Q: What is the target, and where does the antibody sit?

A: It is an ABM domain-containing protein. The modelled site spans helices, strands and adjoining loops.

Q: The target sequence is: MAVVRTHRYTVETGRLAQMLEQRSALIQGLRAANPAFTAATLVRLEDGSYLDIWRWDSAAAMQTAAQAARDVPLVGATLGLTTDHEALDGEVLDER

The starting antibody Fv is: VH: QVQLQQSGPRLVRPSQTLSLTCAISGDSISSSYYKWSWIRQSPSRGLEWLGRTYPYYPENNDYAVSVKSRITVNPDTSRNQFTLQLNSVTPEDTALYYCARTDLFLEGNYLKRKYYWGQGTLVTVSS VL: QSALTQPASVSGSPGQSITISCTGTSSDDGDFGPVNWYQQHPDKAPKVLLYETSKRQSGVSSRFSGSKSGNTASLTISGLQAEDQADYHCSSFLSNKVKVFGGGTKLTVL

Backbone model:
């Protein structure tokens, strides 16, 4: 069953372009290593915060990748440009 | 358990370089999940942020405008320590200097932060 | 001058609740970011109590809570205890990516 991990966060003032560049490199590496990582969508909300939605083909694949990510320097560096984190995981019930 | 131990001279002459070391035990300085911060405290200015260092991703580094032309931070992963250097000091640089580390970690799916501070090193700049 | 204003001192009796304010200037329109709160006992390094305005660091009592409305953040200490007597600082990021601290508040427990 496909799942999403959703993070809502604020980006440090003046660091959005840098965060997007680092996020792009991170996603490229993650897709190369994890075929089950199938989509990433970043949305700016009306209050200026961001909603970052990552789709995985299974919860098991997501958990394996998340454990491996603990030691990836680019993950920590990219998260370090963000604050006010909230997170939700969910199962995908319908996609069109 | 992460611990930060600071060392360095207590007296520095004006125009010289202030040099402080922050040694880390219980973990490594090479992780990009950990932000290193430099802070000082004086009676006249209170707490003052000096900068942050990401040893593995230095493009994330940032320094306060008041010191960025004079400050250098040198990570030494073989000794698991940082050396902070502040050039051309004046009496205005007299302060209690701290190094600090901020950990980013997941608890479940929530990103959390934990903060560690060194004990502080009192440095007097005087002739 | 600090861009974050705190009262110089506050006092309270054991068991009471007290609130310490941290106010950004109006000239920093839209720039008063997430607030950290620090407790500092004499001759000790500051200790983070709250980060991201209201999140407690691990091991911090639920007696400490934080909020922000407009340009003012608040640290509330409920059930005041003698060991809460300390200096309290706030910090935040301003619009030009500068992290600043407030001037500090001395809390006296009577």
């Amino acid at each position: 069953m496909a799942v999403v991990r959703t993070h809502r966060y604020t980006v440090e003032t003046g660091r959005l372009a840098q965060m997007l560049e680092q996020r792009s490199a991170l996603i490229q590496g993650l897709r190369a290593a994890n075929p089950a990582f199938t989509a990433a969508t970043l949305v700016r909300l009306e209050d200026g915060s961001y909603l970052d939605i990552w789709r995985w083909d299974s919860a098991a694949a997501m958990q394996t990748a998340a454990q491996a990510a603990r030691d990836v320097p680019l993950v920590g560096a990219t998260l370090g440009l963000t604050t006010d984190h909230e997170a939700l995981d969910g199962e995908v019930l319908d996609e069109r | 358990q992460v611990q930060l131990q600071q060392s360095g001279p207590r007296l520095v002459r004006p125009s010289q370089t202030l040099s402080l070391t922050c040694a880390i035990s219980g973990d490594s300085i090479s992780s990009s999940y950990y932000k290193w911060s430099w802070i000082r405290q004086s009676p006249s200015r209170g707490l003052e942020w000096l900068g942050r260092t990401y040893p593995y991703y230095p493009e994330n580094n940032d320094y306060a405008v008041s010191v960025k032309s004079r400050i250098t931070v040198n990570p030494d992963t073989s000794r698991n320590q940082f050396t902070l250097q502040l050039n051309s000091v004046t009496p205005e640089d007299t302060a209690l200097y701290y190094c600090a580390r901020t950990d980013l970690f997941l608890e479940g799916n929530y990103l959390k932060r934990k903060y560690y501070w060194g004990q502080g090193t009192l440095v007097t700049v005087s002739s | 001058q600090s861009a974050l204003t705190q009262p110089a001192s506050v006092s309270g009796s054991p068991g009471q609740s007290i609130t310490i304010s941290c106010t950004g200037t109006s000239s920093d329109d839209g720039d008063f970011g997430p607030v950290n709160w620090y407790q500092q006992h004499p001759d000790k390094a500051p200790k983070v109590l709250l980060y991201e305005t209201s999140k407690r660091q691990s091991g911090v009592s639920s007696r400490f809570s934080g909020s922000k409305s407009g340009n003012t953040a608040s640290l509330t200490i409920s059930g005041l205890q003698a060991e809460d007597q300390a200096d309290y600082h706030c910090s935040s990021f301003l619009s030009n990516k500068v992290k600043v601290f407030g001037g500090g508040t001395k809390l006296t427990v009577l």

How are variants compared?

A: Structures and effects on binding are all computed, not measured. Each trial modifies the best design so far and is compared with it. H: and L: mark the antibody's heavy and light chains, each numbered sequentially; unprefixed residues are the target's.

Q: What do H:p.Tyr54Phe and H:p.Asn60Gly do?

A: In CDR-H2, H:Tyr54 grazes Gly80, while H:Asn60 hydrogen-bonds to Gln18 and the Ala77 backbone. The pair is predicted to destabilize the complex greatly. No reliable pose emerges, perhaps because both substitutions remove polar groups.

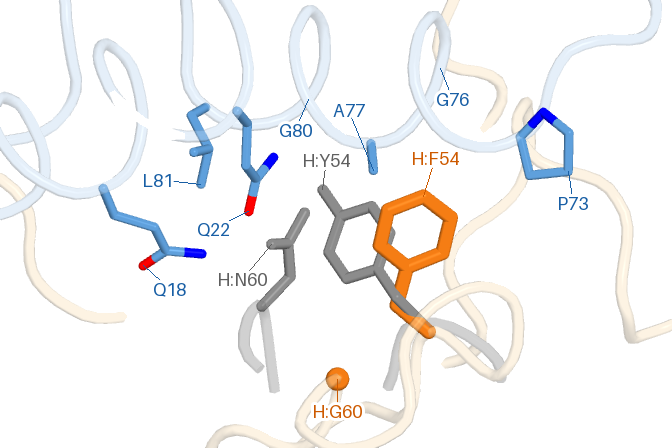
H:p.Tyr54Phe and H:p.Asn60Gly overlaid on the earlier pose near Gln18, Ala77 and Gly80, with old side chains gray, new ones orange and target residues blue. Each close-up shows one of several predicted models, with close polar atoms joined by dashes; the text follows the consensus of the predictions, so the two can differ.

Q: And H:p.Leu106Trp with L:p.Ser95Arg?

A: H:Leu106 in CDR-H3 has no steady partner, and L:Ser95 in CDR-L3 skims Thr13. Predicted binding is greatly improved, and both substitutions are kept. H:Trp106 lies against Arg70, Leu79, His85 and Ala87, while L:Arg95 still only brushes Thr13. The broad indole plausibly fills unused space, though neither change is tested alone.

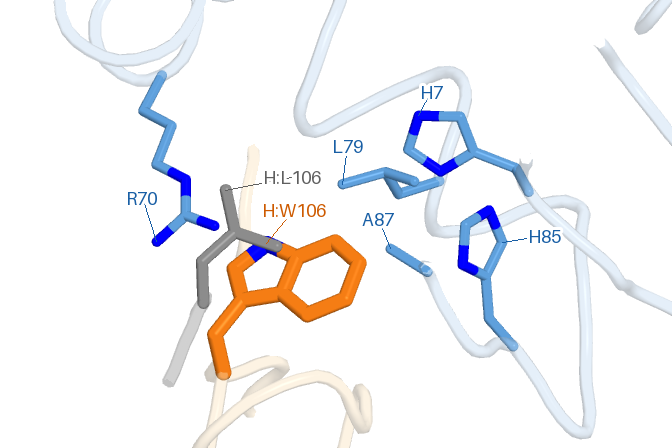
H:p.Leu106Trp beside Arg70, Leu79, His85 and Ala87.

Q: What about H:p.Leu104Ile with H:p.Arg113Ser?

A: In CDR-H3, H:Leu104 rests on Leu79 and H:Arg113 hydrogen-bonds to the Thr82 backbone. This trial is expected to reduce affinity sharply. The new pose is uncertain, but serine probably lacks arginine's reach.

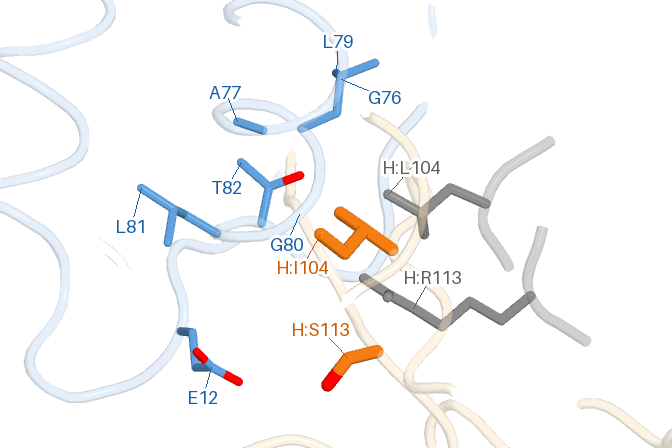
H:p.Leu104Ile and H:p.Arg113Ser overlaid on the earlier pose near Leu79 and Thr82.

Q: How do H:p.Trp106Phe and H:p.Arg113Lys fare?

A: H:Trp106 covers the patch around Leu79, and H:Arg113 holds Thr82. Replacing them is predicted to be very harmful. The pose shifts, H:Phe106 touches only His7 and Leu79, and H:Lys113 finds no lasting partner. Preserving aromatic character and charge seems insufficient.

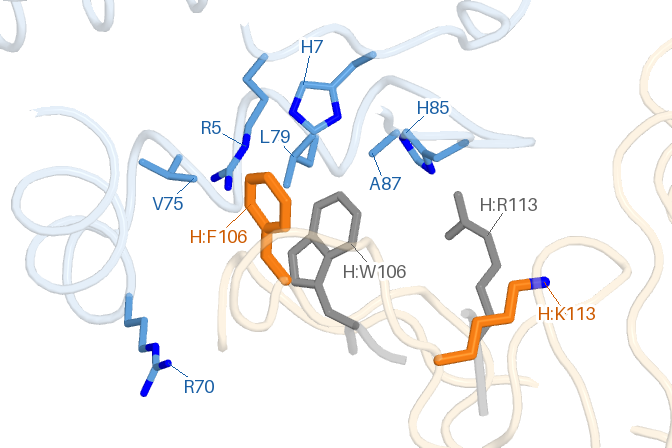
H:p.Trp106Phe and H:p.Arg113Lys with His7, Leu79 and His85.

Q: And H:p.Tyr33Ser plus H:p.Asn109Tyr?

A: H:Tyr33 in CDR-H1 contacts Gly76 and Leu79 and hydrogen-bonds to the Arg70 backbone; H:Asn109 in CDR-H3 pairs backbones with Ala87. Predicted binding is much reduced. H:Tyr109 keeps that pairing and reaches Asp89, but H:Ser33 has no steady contact, suggesting the lost ring matters.

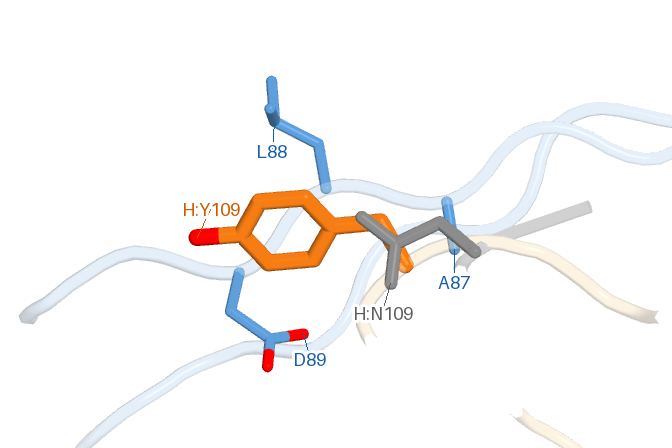
H:p.Asn109Tyr beside Ala87, Leu88 and Asp89.

Q: What follows from H:p.Arg52Gln and H:p.Asn60Leu?

A: H:Arg52 in CDR-H2 forms a salt bridge with Glu12; H:Asn60 hydrogen-bonds with Arg15, Gln18 and Ala77. The substitutions are predicted to impair binding severely. The antibody sits differently, with both new residues near His85, possibly because its polar anchors are gone.

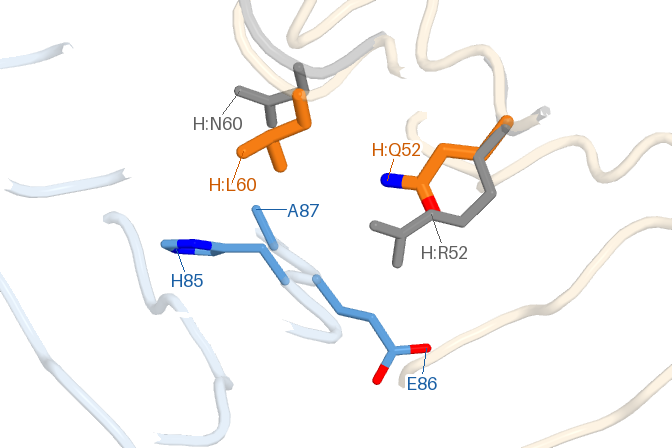
H:p.Arg52Gln and H:p.Asn60Leu near His85, with the old binder overlaid on the new pose.

Q: What about H:p.Leu104His and H:p.Asn109Ala?

A: H:Leu104 meets Leu79, and H:Asn109 meets Ala87. This pair is predicted to destabilize the complex strongly, leaving no dependable pose. Polar histidine may suit the hydrophobic Leu79 poorly.

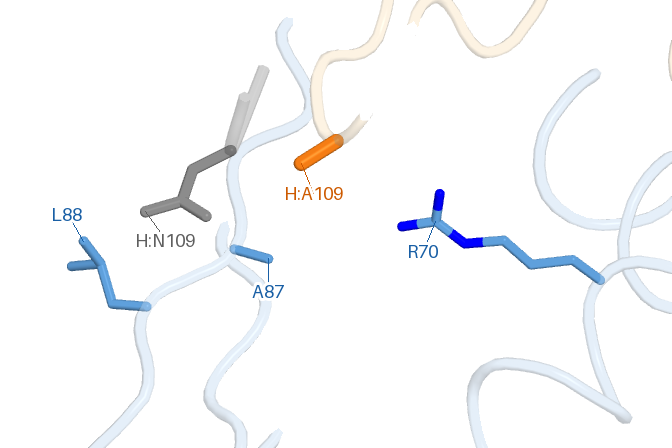
H:p.Asn109Ala overlaid on the earlier pose near Ala87 and Leu88.

Q: And H:p.Ser32Lys with H:p.Tyr110Trp?

A: H:Ser32 in CDR-H1 nestles against Pro73, Gly76 and Ala77; H:Tyr110 in CDR-H3 leans on Glu86. The change is expected to reduce affinity greatly. Placement is unreliable, so crowding by the larger side chains is only a guess.

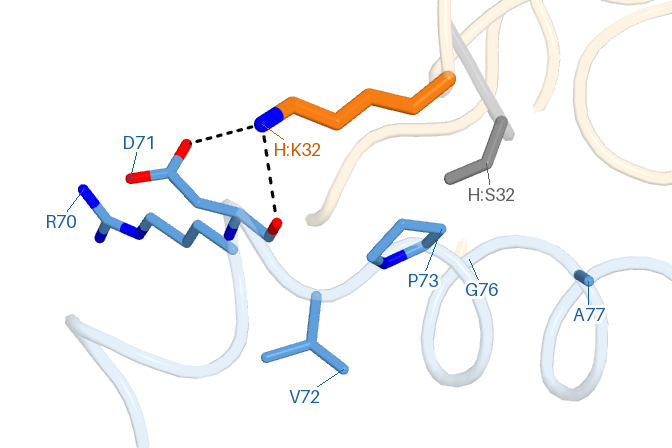
H:p.Ser32Lys with Pro73, Gly76 and Ala77.

Q: How about H:p.Asn60Gly with H:p.Asn109Arg?

A: H:Asn60 bonds to Arg15, Gln18 and Ala77, and H:Asn109 to Ala87. Together the substitutions are predicted to be very harmful, with no trustworthy pose. Glycine may both remove hydrogen bonds and loosen CDR-H2.

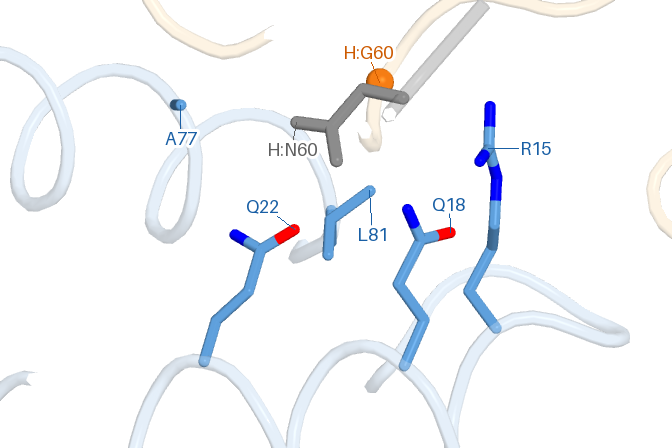
H:p.Asn60Gly overlaid on the earlier pose near Arg15, Gln18 and Ala77.

Q: And H:p.Ser32Ala with H:p.Asn109Arg?

A: H:Ser32 hydrogen-bonds to the Pro73 and Ala77 backbones, and H:Asn109 to that of Ala87. This combination is predicted to improve binding and is carried forward. H:Ala32 only grazes Arg70 and Pro73, while H:Arg109 keeps the backbone bond and contacts Leu88. H:Tyr33, H:Trp106 and H:Arg113 gain contacts, so the loops may settle better. Because H:Arg109 is tolerated here, glycine looks the likelier culprit in the preceding trial.

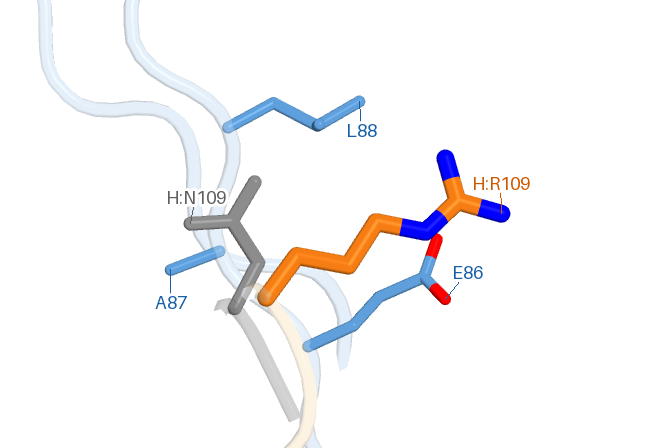
H:p.Asn109Arg beside Glu86, Ala87 and Leu88.

Q: What do H:p.Ala32Glu and H:p.Trp106Tyr do?

A: H:Ala32 brushes Arg70 and Pro73; H:Trp106 now spans His7, Leu79 and His85 through Ala87. Predicted binding is greatly reduced. H:Glu32 hydrogen-bonds to the backbone from Leu74 to Ala77, but the pose shifts, H:Tyr106 retains only His7 and Leu79, and H:Arg109 loses its Ala87 bond. The new bonds apparently cannot offset a looser hold on the strand.

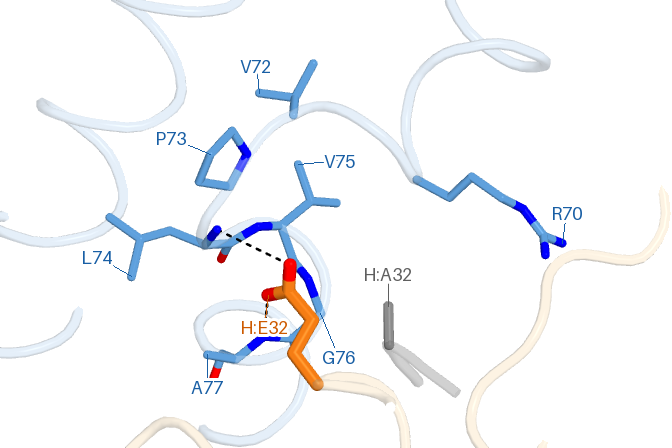
H:p.Ala32Glu with Leu74, Val75, Gly76 and Ala77.

Q: And H:p.Arg113Gln with L:p.Leu94Met?

A: H:Arg113 hydrogen-bonds to the Gly80 and Thr82 backbones; L:Leu94 in CDR-L3 skims Thr13. The pair is predicted to impair binding severely, and the pose is unresolved. Shorter, neutral glutamine probably cannot reproduce those bonds.

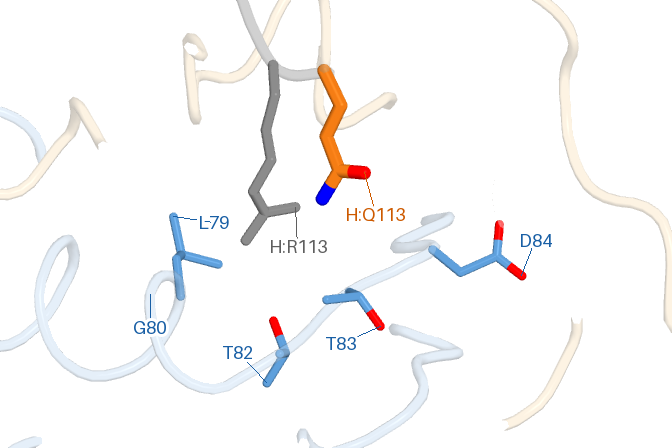
H:p.Arg113Gln near Gly80 and Thr82.

Q: What about H:p.Asn60Gly with L:p.Leu94Tyr?

A: H:Asn60 links Gln18 and Ala77, while L:Leu94 hardly reaches Thr13. Predicted binding is again much reduced, without a credible pose. Losing the asparagine is the recurring suspect.

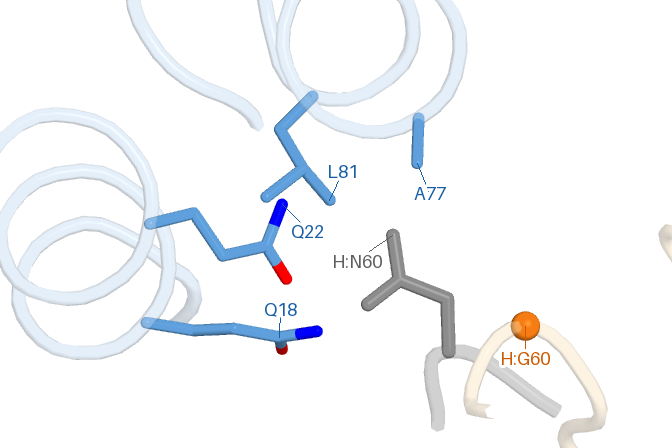
H:p.Asn60Gly overlaid on the earlier pose near Gln18, Gln22 and Ala77.

Q: How do H:p.Asn60Leu and L:p.Glu52Tyr fare?

A: H:Asn60 has those same partners. L:Glu52 in CDR-L2 touches Thr83 and bonds to the Asp84 backbone, despite their like charges. The substitutions are predicted to destabilize the complex greatly. No clear pose results; lost hydrogen bonds may outweigh any relief from repulsion.

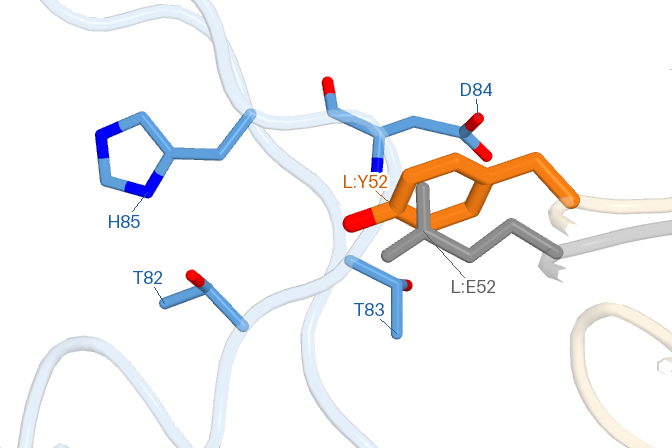
L:p.Glu52Tyr overlaid on the earlier pose near Thr83 and Asp84.

Q: And H:p.Lys35Ile with L:p.Gly33Ser?

A: H:Lys35 in CDR-H1 lacks a steady contact, and L:Gly33 in CDR-L1 grazes Thr13. This pair is expected to enhance affinity and is kept. H:Ile35 only brushes Gly80, while L:Ser33 hydrogen-bonds to Thr13 through backbone and side chain, and L:Asp31 also bonds to it. Securing that target loop may explain the gain, though either substitution could contribute.

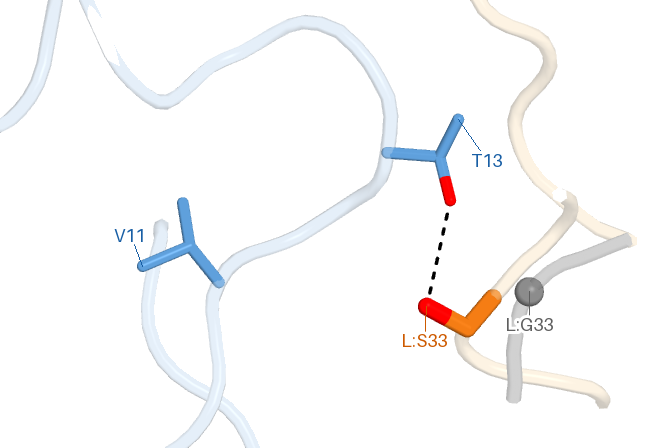
L:p.Gly33Ser beside Val11 and Thr13.

Q: Which design ranks highest overall?

A: The one carrying H:p.Ser32Ala, H:p.Lys35Ile, H:p.Leu106Trp, H:p.Asn109Arg, L:p.Gly33Ser and L:p.Ser95Arg. Its interface is confidently modelled, and predicted binding is greatly improved over the start.

Its sequence is: VH: QVQLQQSGPRLVRPSQTLSLTCAISGDSISSAYYIWSWIRQSPSRGLEWLGRTYPYYPENNDYAVSVKSRITVNPDTSRNQFTLQLNSVTPEDTALYYCARTDLFWEGRYLKRKYYWGQGTLVTVSS VL: QSALTQPASVSGSPGQSITISCTGTSSDDGDFSPVNWYQQHPDKAPKVLLYETSKRQSGVSSRFSGSKSGNTASLTISGLQAEDQADYHCSSFLRNKVKVFGGGTKLTVL

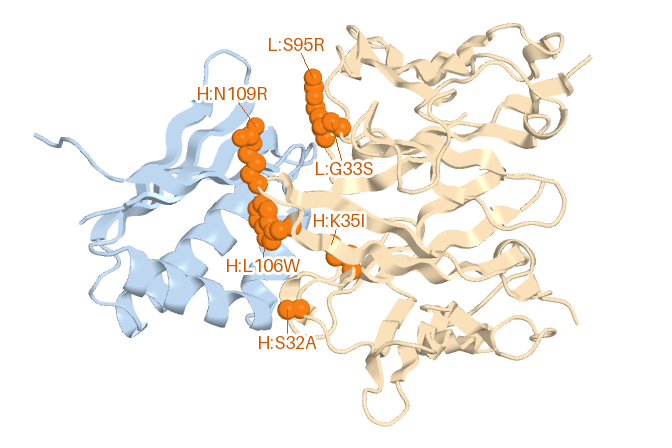
The whole final complex, with the target pale blue, the binder pale orange and side chains differing from the start as orange spheres.

Q: What does this target want from a binder?

A: The predictions favor hydrophobic cover around Leu79 and His85, from H:Tyr33, H:Leu104, H:Trp106 and H:Leu111, beside backbone pairing between H:Arg109 and Ala87. They also favor surrounding polar anchors: H:Arg113 reaching the Gly80 and Thr82 backbones, H:Asn60 near Gln18 and Gln22, L:Ser33 on Thr13, and salt bridges from H:Arg52 to Glu12 and H:Asp62 to Arg15.

Because substitutions come in pairs, individual preferences remain inferences. Still, the predictions disfavor long side chains in place of H:Ala32, smaller rings in place of H:Trp106, and the tested replacements of H:Asn60, H:Leu104 and H:Arg113, even conservative ones.